A tryptophan flanked by arginines on one helix is the most distinctive residue of this site, which lies on a ProQ/FinO domain-containing protein from Enterobacteriaceae. The binder is an 86-residue minibinder with three helices. All structures and binding outcomes here are computed predictions, and none has been measured.

Target sequence: MEKVKSLFPHLRAESGGFLPLKIGITNDFAAFLTEHPETELTLDEWSCAISCITTRQVYLLRTAVAGIPRYGLDGLPAGQVSECDAQNARRWLAVREKQKLKMKTMQEQTASTEKIER

Starting binder: SDEELLEEAEDILEDFYEELEEMRDEFEKGPSRAASRQFKAKLRKAYEKAANKLNKLIAKANSASKAEAAELLELLEDFFEMIERL

That tryptophan, the target's Trp92, meets the binder's first and third helices, while the second lies along the target's Asp44 to Cys52. Each variant is built on the running best, initially the starting binder, and every substitution is in the binder.

## Variant 1: Tyr17Asp/Leu20Tyr

In simulations of the complex, Tyr17Asp/Leu20Tyr is predicted to bind about as favorably as the running best, which stays in place. On the first helix, Asp17 gives up tyrosine's hydrogen bond to the target's Thr55 backbone but forms a salt bridge with its Arg96. Tyr20 keeps leucine's contact with the target's Thr55 and adds a hydrogen bond to its Ser51 backbone. Gains and losses may cancel.

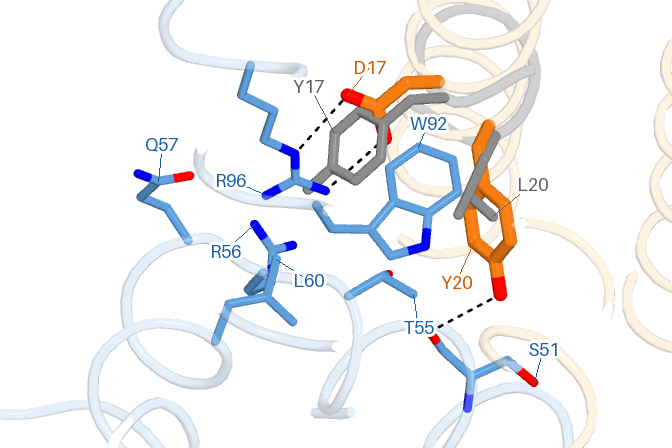
Tyr17Asp/Leu20Tyr near the target's Ser51, Thr55, Trp92 and Arg96, with old side chains gray, new ones orange and target residues blue. In every panel, a dashed line is a polar contact in that particular model; the description keeps to bonds found in a majority of the models.

## Variant 2: Leu72Val/Leu75Lys

If Leu72Val/Leu75Lys is introduced, binding is predicted to weaken. On the third helix, position 72 hardly reaches the target to begin with, whereas Leu75 rests against the target's Asn88, Arg91 and Trp92. Lys75 keeps only Arg91. A charged side chain is probably a poor replacement for leucine beside an aromatic ring.

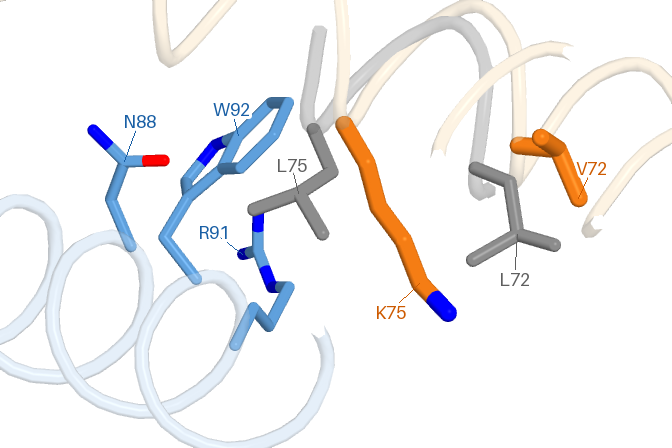
Leu72Val/Leu75Lys with the target's Asn88, Arg91 and Trp92.

## Variant 3: Glu28Gln/Glu71Gln/Arg85Ser

With Glu28Gln/Glu71Gln/Arg85Ser applied, predicted binding stays flat, and the running best is unchanged. Gln28 loses a salt bridge to the target's Arg56, while Gln71 gains a backbone hydrogen bond with its Arg91. Ser85 gives up a salt bridge to the target's Asp85 but also removes a positive charge near its Arg70. Neither bridge appears essential.

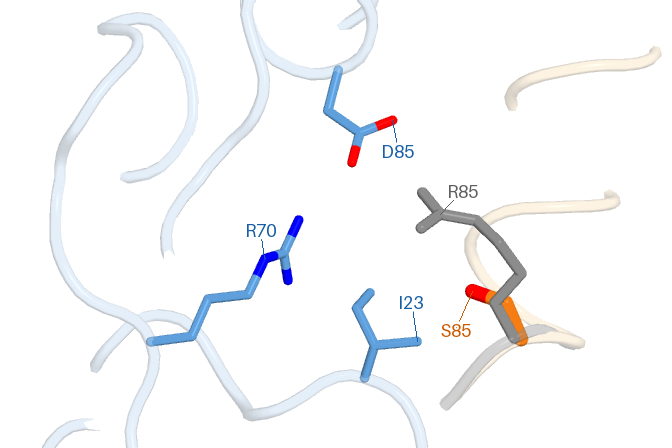
Arg85Ser with the target's Ile23, Arg70 and Asp85.

## Variant 4: Glu14Trp/Arg37Lys

The expectation is that Glu14Trp/Arg37Lys weakens binding. Trp14 still lies against the target's Gln99 but cannot make glutamate's salt bridge to its Arg96. On the second helix, the shorter Lys37 only grazes the target's Asp44, where arginine packed. Either loss could contribute.

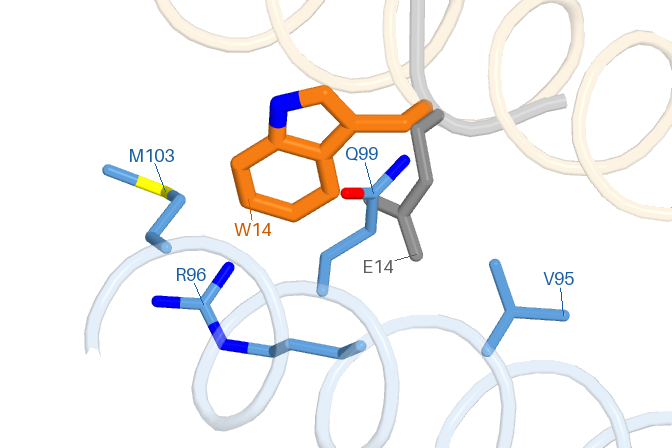
Glu14Trp with the target's Val95, Arg96 and Gln99.

## Variant 5: Leu13Phe/Glu21Lys/Ser36Tyr

In simulations, Leu13Phe/Glu21Lys/Ser36Tyr is predicted to bind far less favorably than the running best. Phe13 keeps leucine's partners, the target's Trp92 and Val95, while Lys21 loses a salt bridge to its Arg96. Tyr36 meets the target's Cys48 in place of its Asp44 and Glu45. The binder's unchanged Tyr17 and Arg33 lose contacts too, so the added bulk may shift the helices.

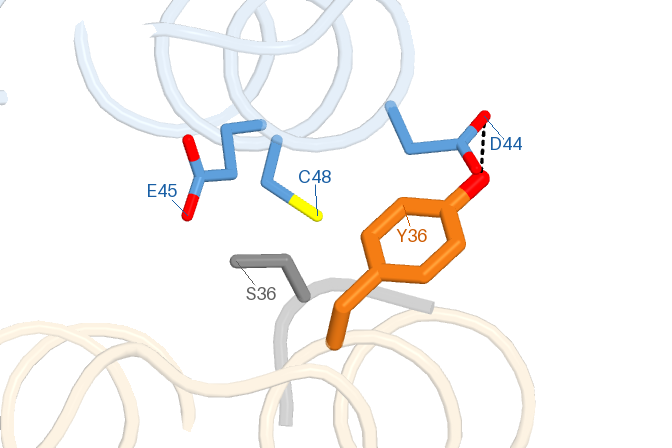
Ser36Tyr with the target's Asp44, Glu45 and Cys48.

## Variant 6: Arg37Leu/Phe39Val

If Arg37Leu/Phe39Val is introduced, binding is predicted to weaken sharply. Leu37 still touches the target's Asp44, though without a complementary charge. Phe39 spans the target's Cys48, Ser51 and Cys52, whereas valine reaches only Cys48. Leaving this weakly polar patch partly uncovered is a plausible cost.

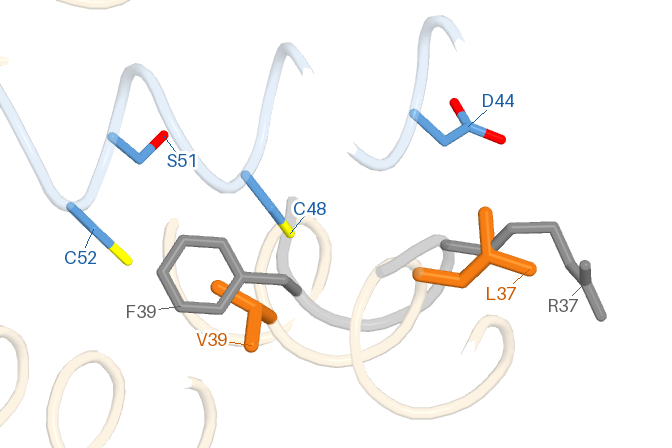
Arg37Leu/Phe39Val with the target's Asp44, Cys48, Ser51 and Cys52.

## Variant 7: Glu21Lys/Leu86Asn

With Glu21Lys/Leu86Asn applied, predicted binding goes up, and this becomes the running best. Lys21 replaces a salt bridge with a like charge near the target's Arg96. At the binder's C-terminus, Asn86 keeps backbone hydrogen bonds with the target's Thr26 and contact with its Ile50, but loses leucine's packing on its Leu21, Ile23 and Thr54. Elsewhere, the binder's Lys40 gains contact with the target's Cys48. These mostly lost contacts do not explain the improvement.

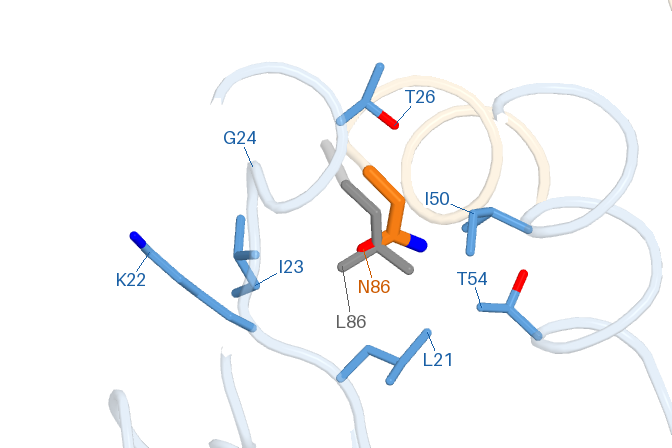
Leu86Asn with the target's Leu21, Ile23, Thr26, Ile50 and Thr54.

## Variant 8: Tyr17Val/Arg24Tyr/Leu75Met

The expectation is that Tyr17Val/Arg24Tyr/Leu75Met greatly weakens binding. Val17 retains only the target's Trp92, losing its Arg96 and the hydrogen bonds to its Thr55 and Gln57 backbone. Tyr24 keeps the target's Cys52 but lacks arginine's hydrogen bonds to Thr55, and Met75 loses the target's Asn88. Stripping the polar contacts around Thr55 may account for much of the drop.

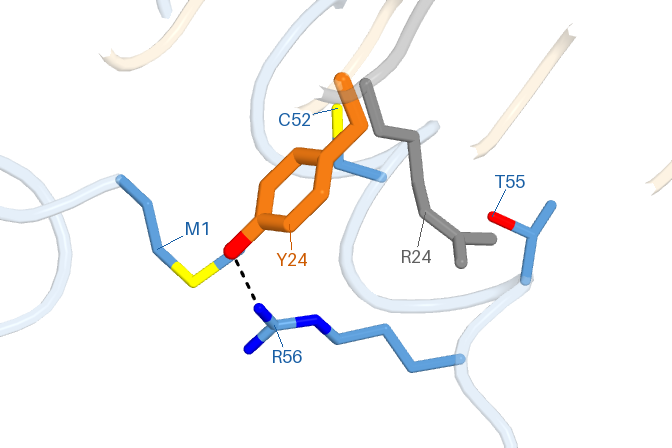
Arg24Tyr with the target's Cys52, Thr55 and Arg56.

## Variant 9: Glu10Tyr/Glu71Tyr

In simulations, Glu10Tyr/Glu71Tyr is predicted to bind about as favorably as the running best and is not carried forward. Tyr10 keeps glutamate's packing on the target's Val95 and Lys98 without the salt bridge to Lys98. Tyr71 packs against and hydrogen-bonds to the target's Arg91, where glutamate had a backbone hydrogen bond. Aromatic rings can lie along long basic side chains, which may offset the lost charges.

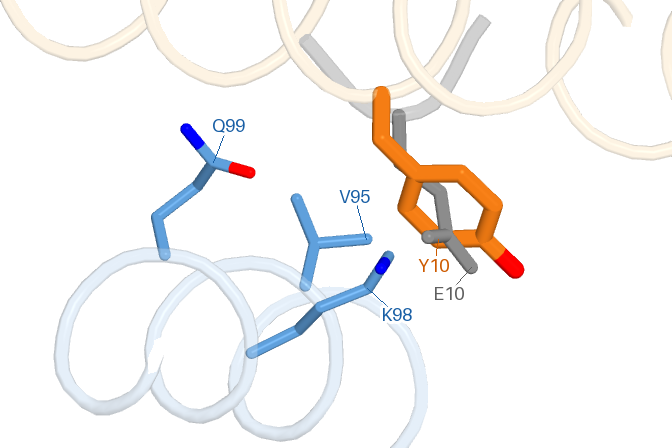
Glu10Tyr with the target's Val95, Lys98 and Gln99.

## Variant 10: Tyr17Trp/Ser36Tyr

If Tyr17Trp/Ser36Tyr is introduced, binding is predicted to weaken. Trp17 trades tyrosine's hydrogen bonds for broader packing that adds the target's Gln57 and Leu60. Tyr36 leaves the target's Asp44 to hydrogen-bond with its Glu45 and touch its Cys48. Both residues touch more of the target, so additional contact alone does not ensure a better prediction.

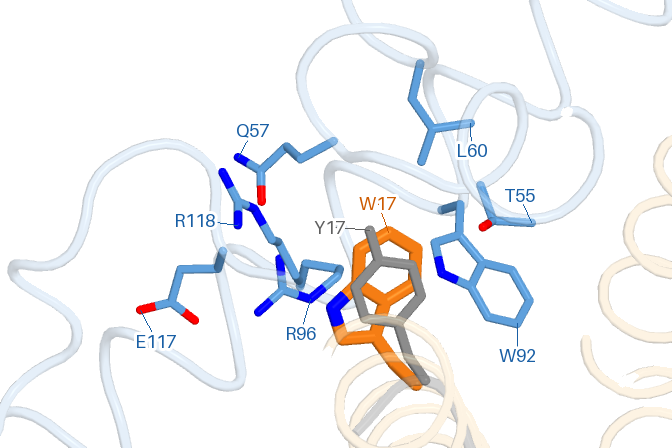
Tyr17Trp with the target's Thr55, Gln57, Leu60, Trp92 and Arg96.

## Variant 11: Glu7His/Leu75His/Leu76Phe

With Glu7His/Leu75His/Leu76Phe applied, predicted binding falls steeply. His7 loses a salt bridge to the target's Lys102. His75 hydrogen-bonds to the target's Arg91 but withdraws from its Asn88 and Trp92, while Phe76 packs on Trp92, which leucine only brushed. The new ring apparently cannot make up for the accompanying losses.

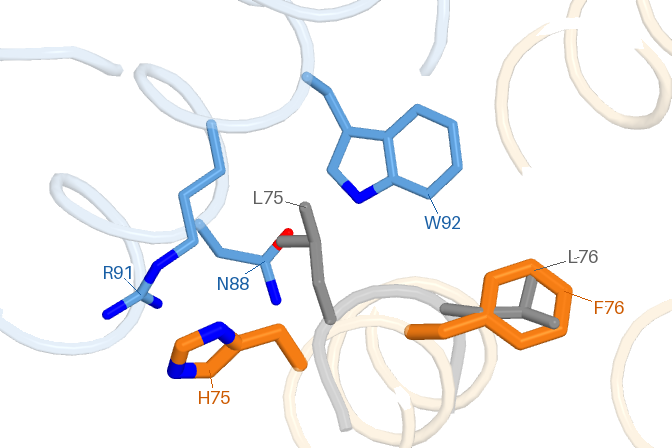
Leu75His/Leu76Phe with the target's Asn88, Arg91 and Trp92.

## Variant 12: Tyr17Trp/Arg85Asn

The expectation is that Tyr17Trp/Arg85Asn leaves binding about unchanged, so the running best stays. Trp17 makes the same trade as in variant 10. Asn85 loses steady contact with the target, including arginine's salt bridge to the target's Asp85 and its proximity to Arg70. Tryptophan thus seems tolerated at 17, which suggests, without proving, that Ser36Tyr was the burden in variant 10.

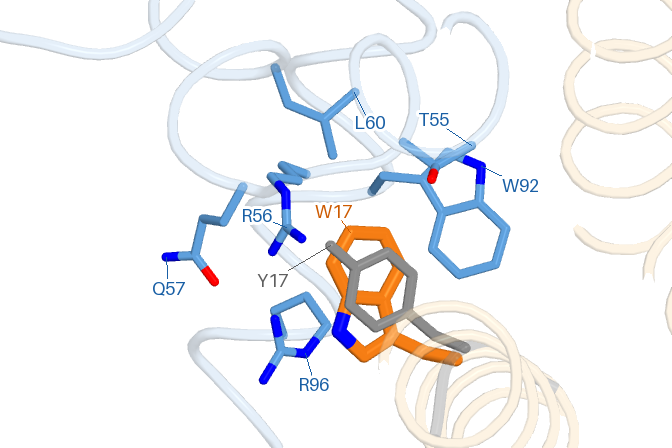
Tyr17Trp with the target's Thr55, Arg56, Gln57, Trp92 and Arg96.

## Variant 13: Ser36Lys/Phe79Val

In simulations, Ser36Lys/Phe79Val is predicted to bind much less favorably than the running best. Lys36 exchanges serine's contact with the target's Asp44 for a salt bridge to its Glu45. On the third helix, Phe79 spans the target's Thr55 and Trp92, but valine reaches only Trp92, and the binder's Tyr17 and Met82 also lose contacts. A central gap, crowding at 36 or both may outweigh the new bridge.

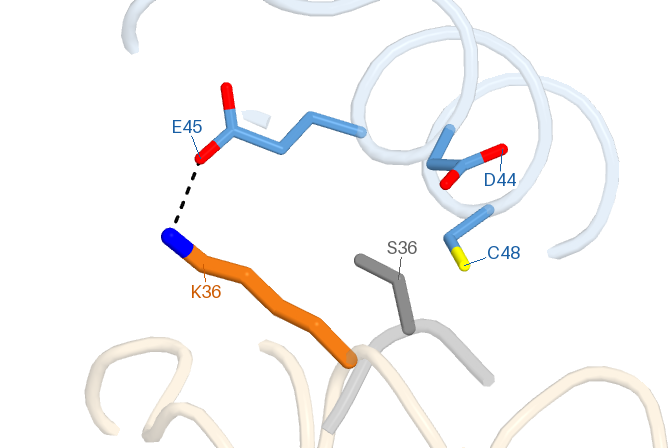
Ser36Lys with the target's Asp44, Glu45 and Cys48.

## Variant 14: Leu13Ala/Leu76Glu

If Leu13Ala/Leu76Glu is introduced, binding is predicted to weaken severely. The complex cannot be modelled reliably, so the new contacts are unknown. Leu13 had covered the target's Trp92 and Val95, with Leu76 just at the edge of Trp92. Shrinking one leucine and charging the other could disrupt this nonpolar cluster or the binder's own fold.

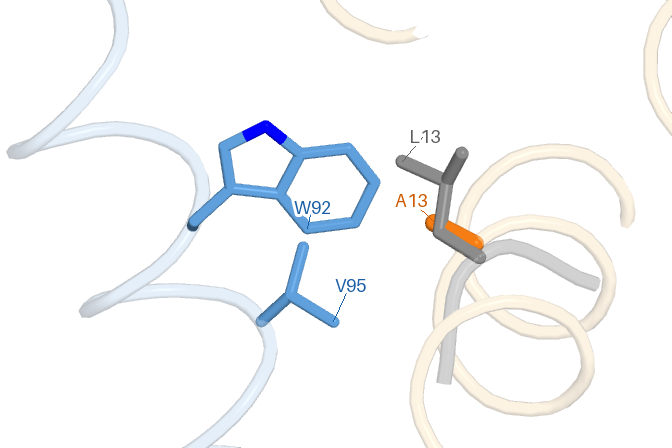
Leu13Ala with the target's Trp92 and Val95.

## Variant 15: Arg24Leu/Glu71Lys/Leu75Gln

With Arg24Leu/Glu71Lys/Leu75Gln applied, predicted binding drops a long way. Leu24 retains the target's Cys52 but cannot hydrogen-bond to its Thr55. Lys71 loses contact with the target's Arg91, and Gln75 keeps Arg91 and Trp92 but loses Asn88. The losses at 24 and 75 echo variant 8, suggesting that at least one of them matters.

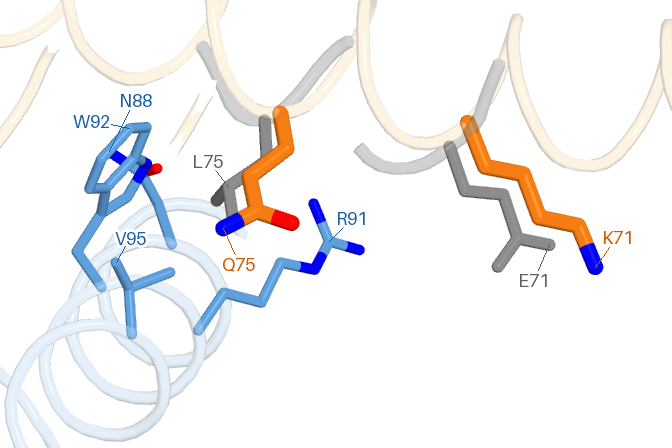
Glu71Lys/Leu75Gln with the target's Asn88, Arg91 and Trp92.

## Variant 16: Arg24Gln/Phe79Val/Asn86His

The expectation is that Arg24Gln/Phe79Val/Asn86His weakens binding substantially. Gln24 keeps a hydrogen bond to the target's Thr55 side chain but exchanges the one to that residue's backbone for one to Ser51. Val79 again falls short of the target's Thr55. His86 adds packing on the target's Leu21, Ile23 and Thr54 and a hydrogen bond to its Tyr59. A richer terminal interface seems unable to offset losses at the center.

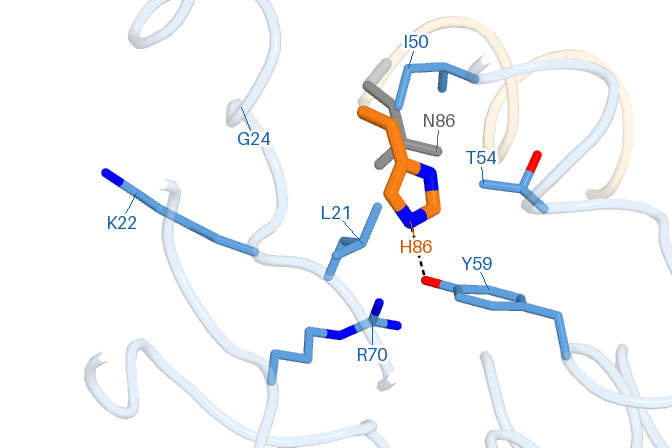
Asn86His with the target's Leu21, Gly24, Ile50, Thr54 and Tyr59.

## Variant 17: Asp11Glu/Arg33Glu/Ile83Leu

In simulations, Asp11Glu/Arg33Glu/Ile83Leu is predicted to bind more favorably than the running best and replaces it. Glu11 loses aspartate's salt bridge to the target's Lys102, and Leu83 keeps isoleucine's packing on its Ser51 and Thr55. Where Arg33 only skimmed the target's Glu45, Glu33 hydrogen-bonds to the target's Thr42 and makes a backbone hydrogen bond with Glu45. These bonds may help despite the nearby negative charges of the target's Asp44 and Glu45, but no substitution is isolated.

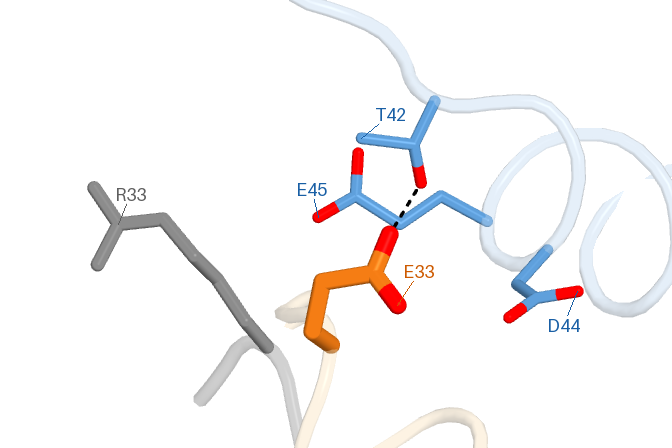
Arg33Glu with the target's Thr42, Asp44 and Glu45.

## What the target wants

The overall best is variant 17, which carries Asp11Glu/Glu21Lys/Arg33Glu/Ile83Leu/Leu86Asn. Its interface is confidently modelled, and it is predicted to bind far better than the starting binder.

Final binder: SDEELLEEAEEILEDFYEELKEMRDEFEKGPSEAASRQFKAKLRKAYEKAANKLNKLIAKANSASKAEAAELLELLEDFFEMLERN

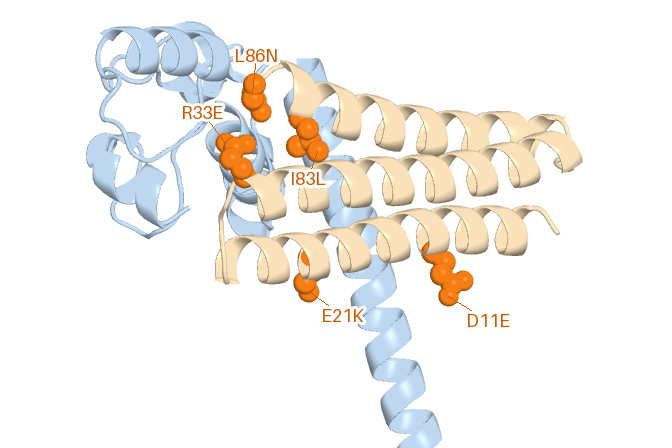
The whole final complex, with the target pale blue, the binder pale orange and side chains that differ from the start as orange spheres.

Because substitutions came in groups, preferences at single positions are inferences. The predictions favor nonpolar cover for the target's Trp92 from the binder's Leu13, Phe16, Leu75 and Phe79, with Phe79 also reaching the target's Thr55. They favor the binder's Phe39 over the target's Cys48, Ser51 and Cys52, and its Arg24 hydrogen-bonding to Thr55. Binder position 17 seems to accept tyrosine, tryptophan or aspartate, all of which reach both Trp92 and Arg96 on the target. Glutamate at 14, arginine at 37 and a small serine at 36 also look worth keeping.

Binder positions 10, 28 and 85 appear more forgiving, and charge pairing alone is a poor guide, since the best design places Lys21 and Glu33 near like charges. The predictions weigh against shrinking 13, 39 or 79, enlarging 36, and replacing Arg24 or Leu75, even when the variant gains contacts elsewhere.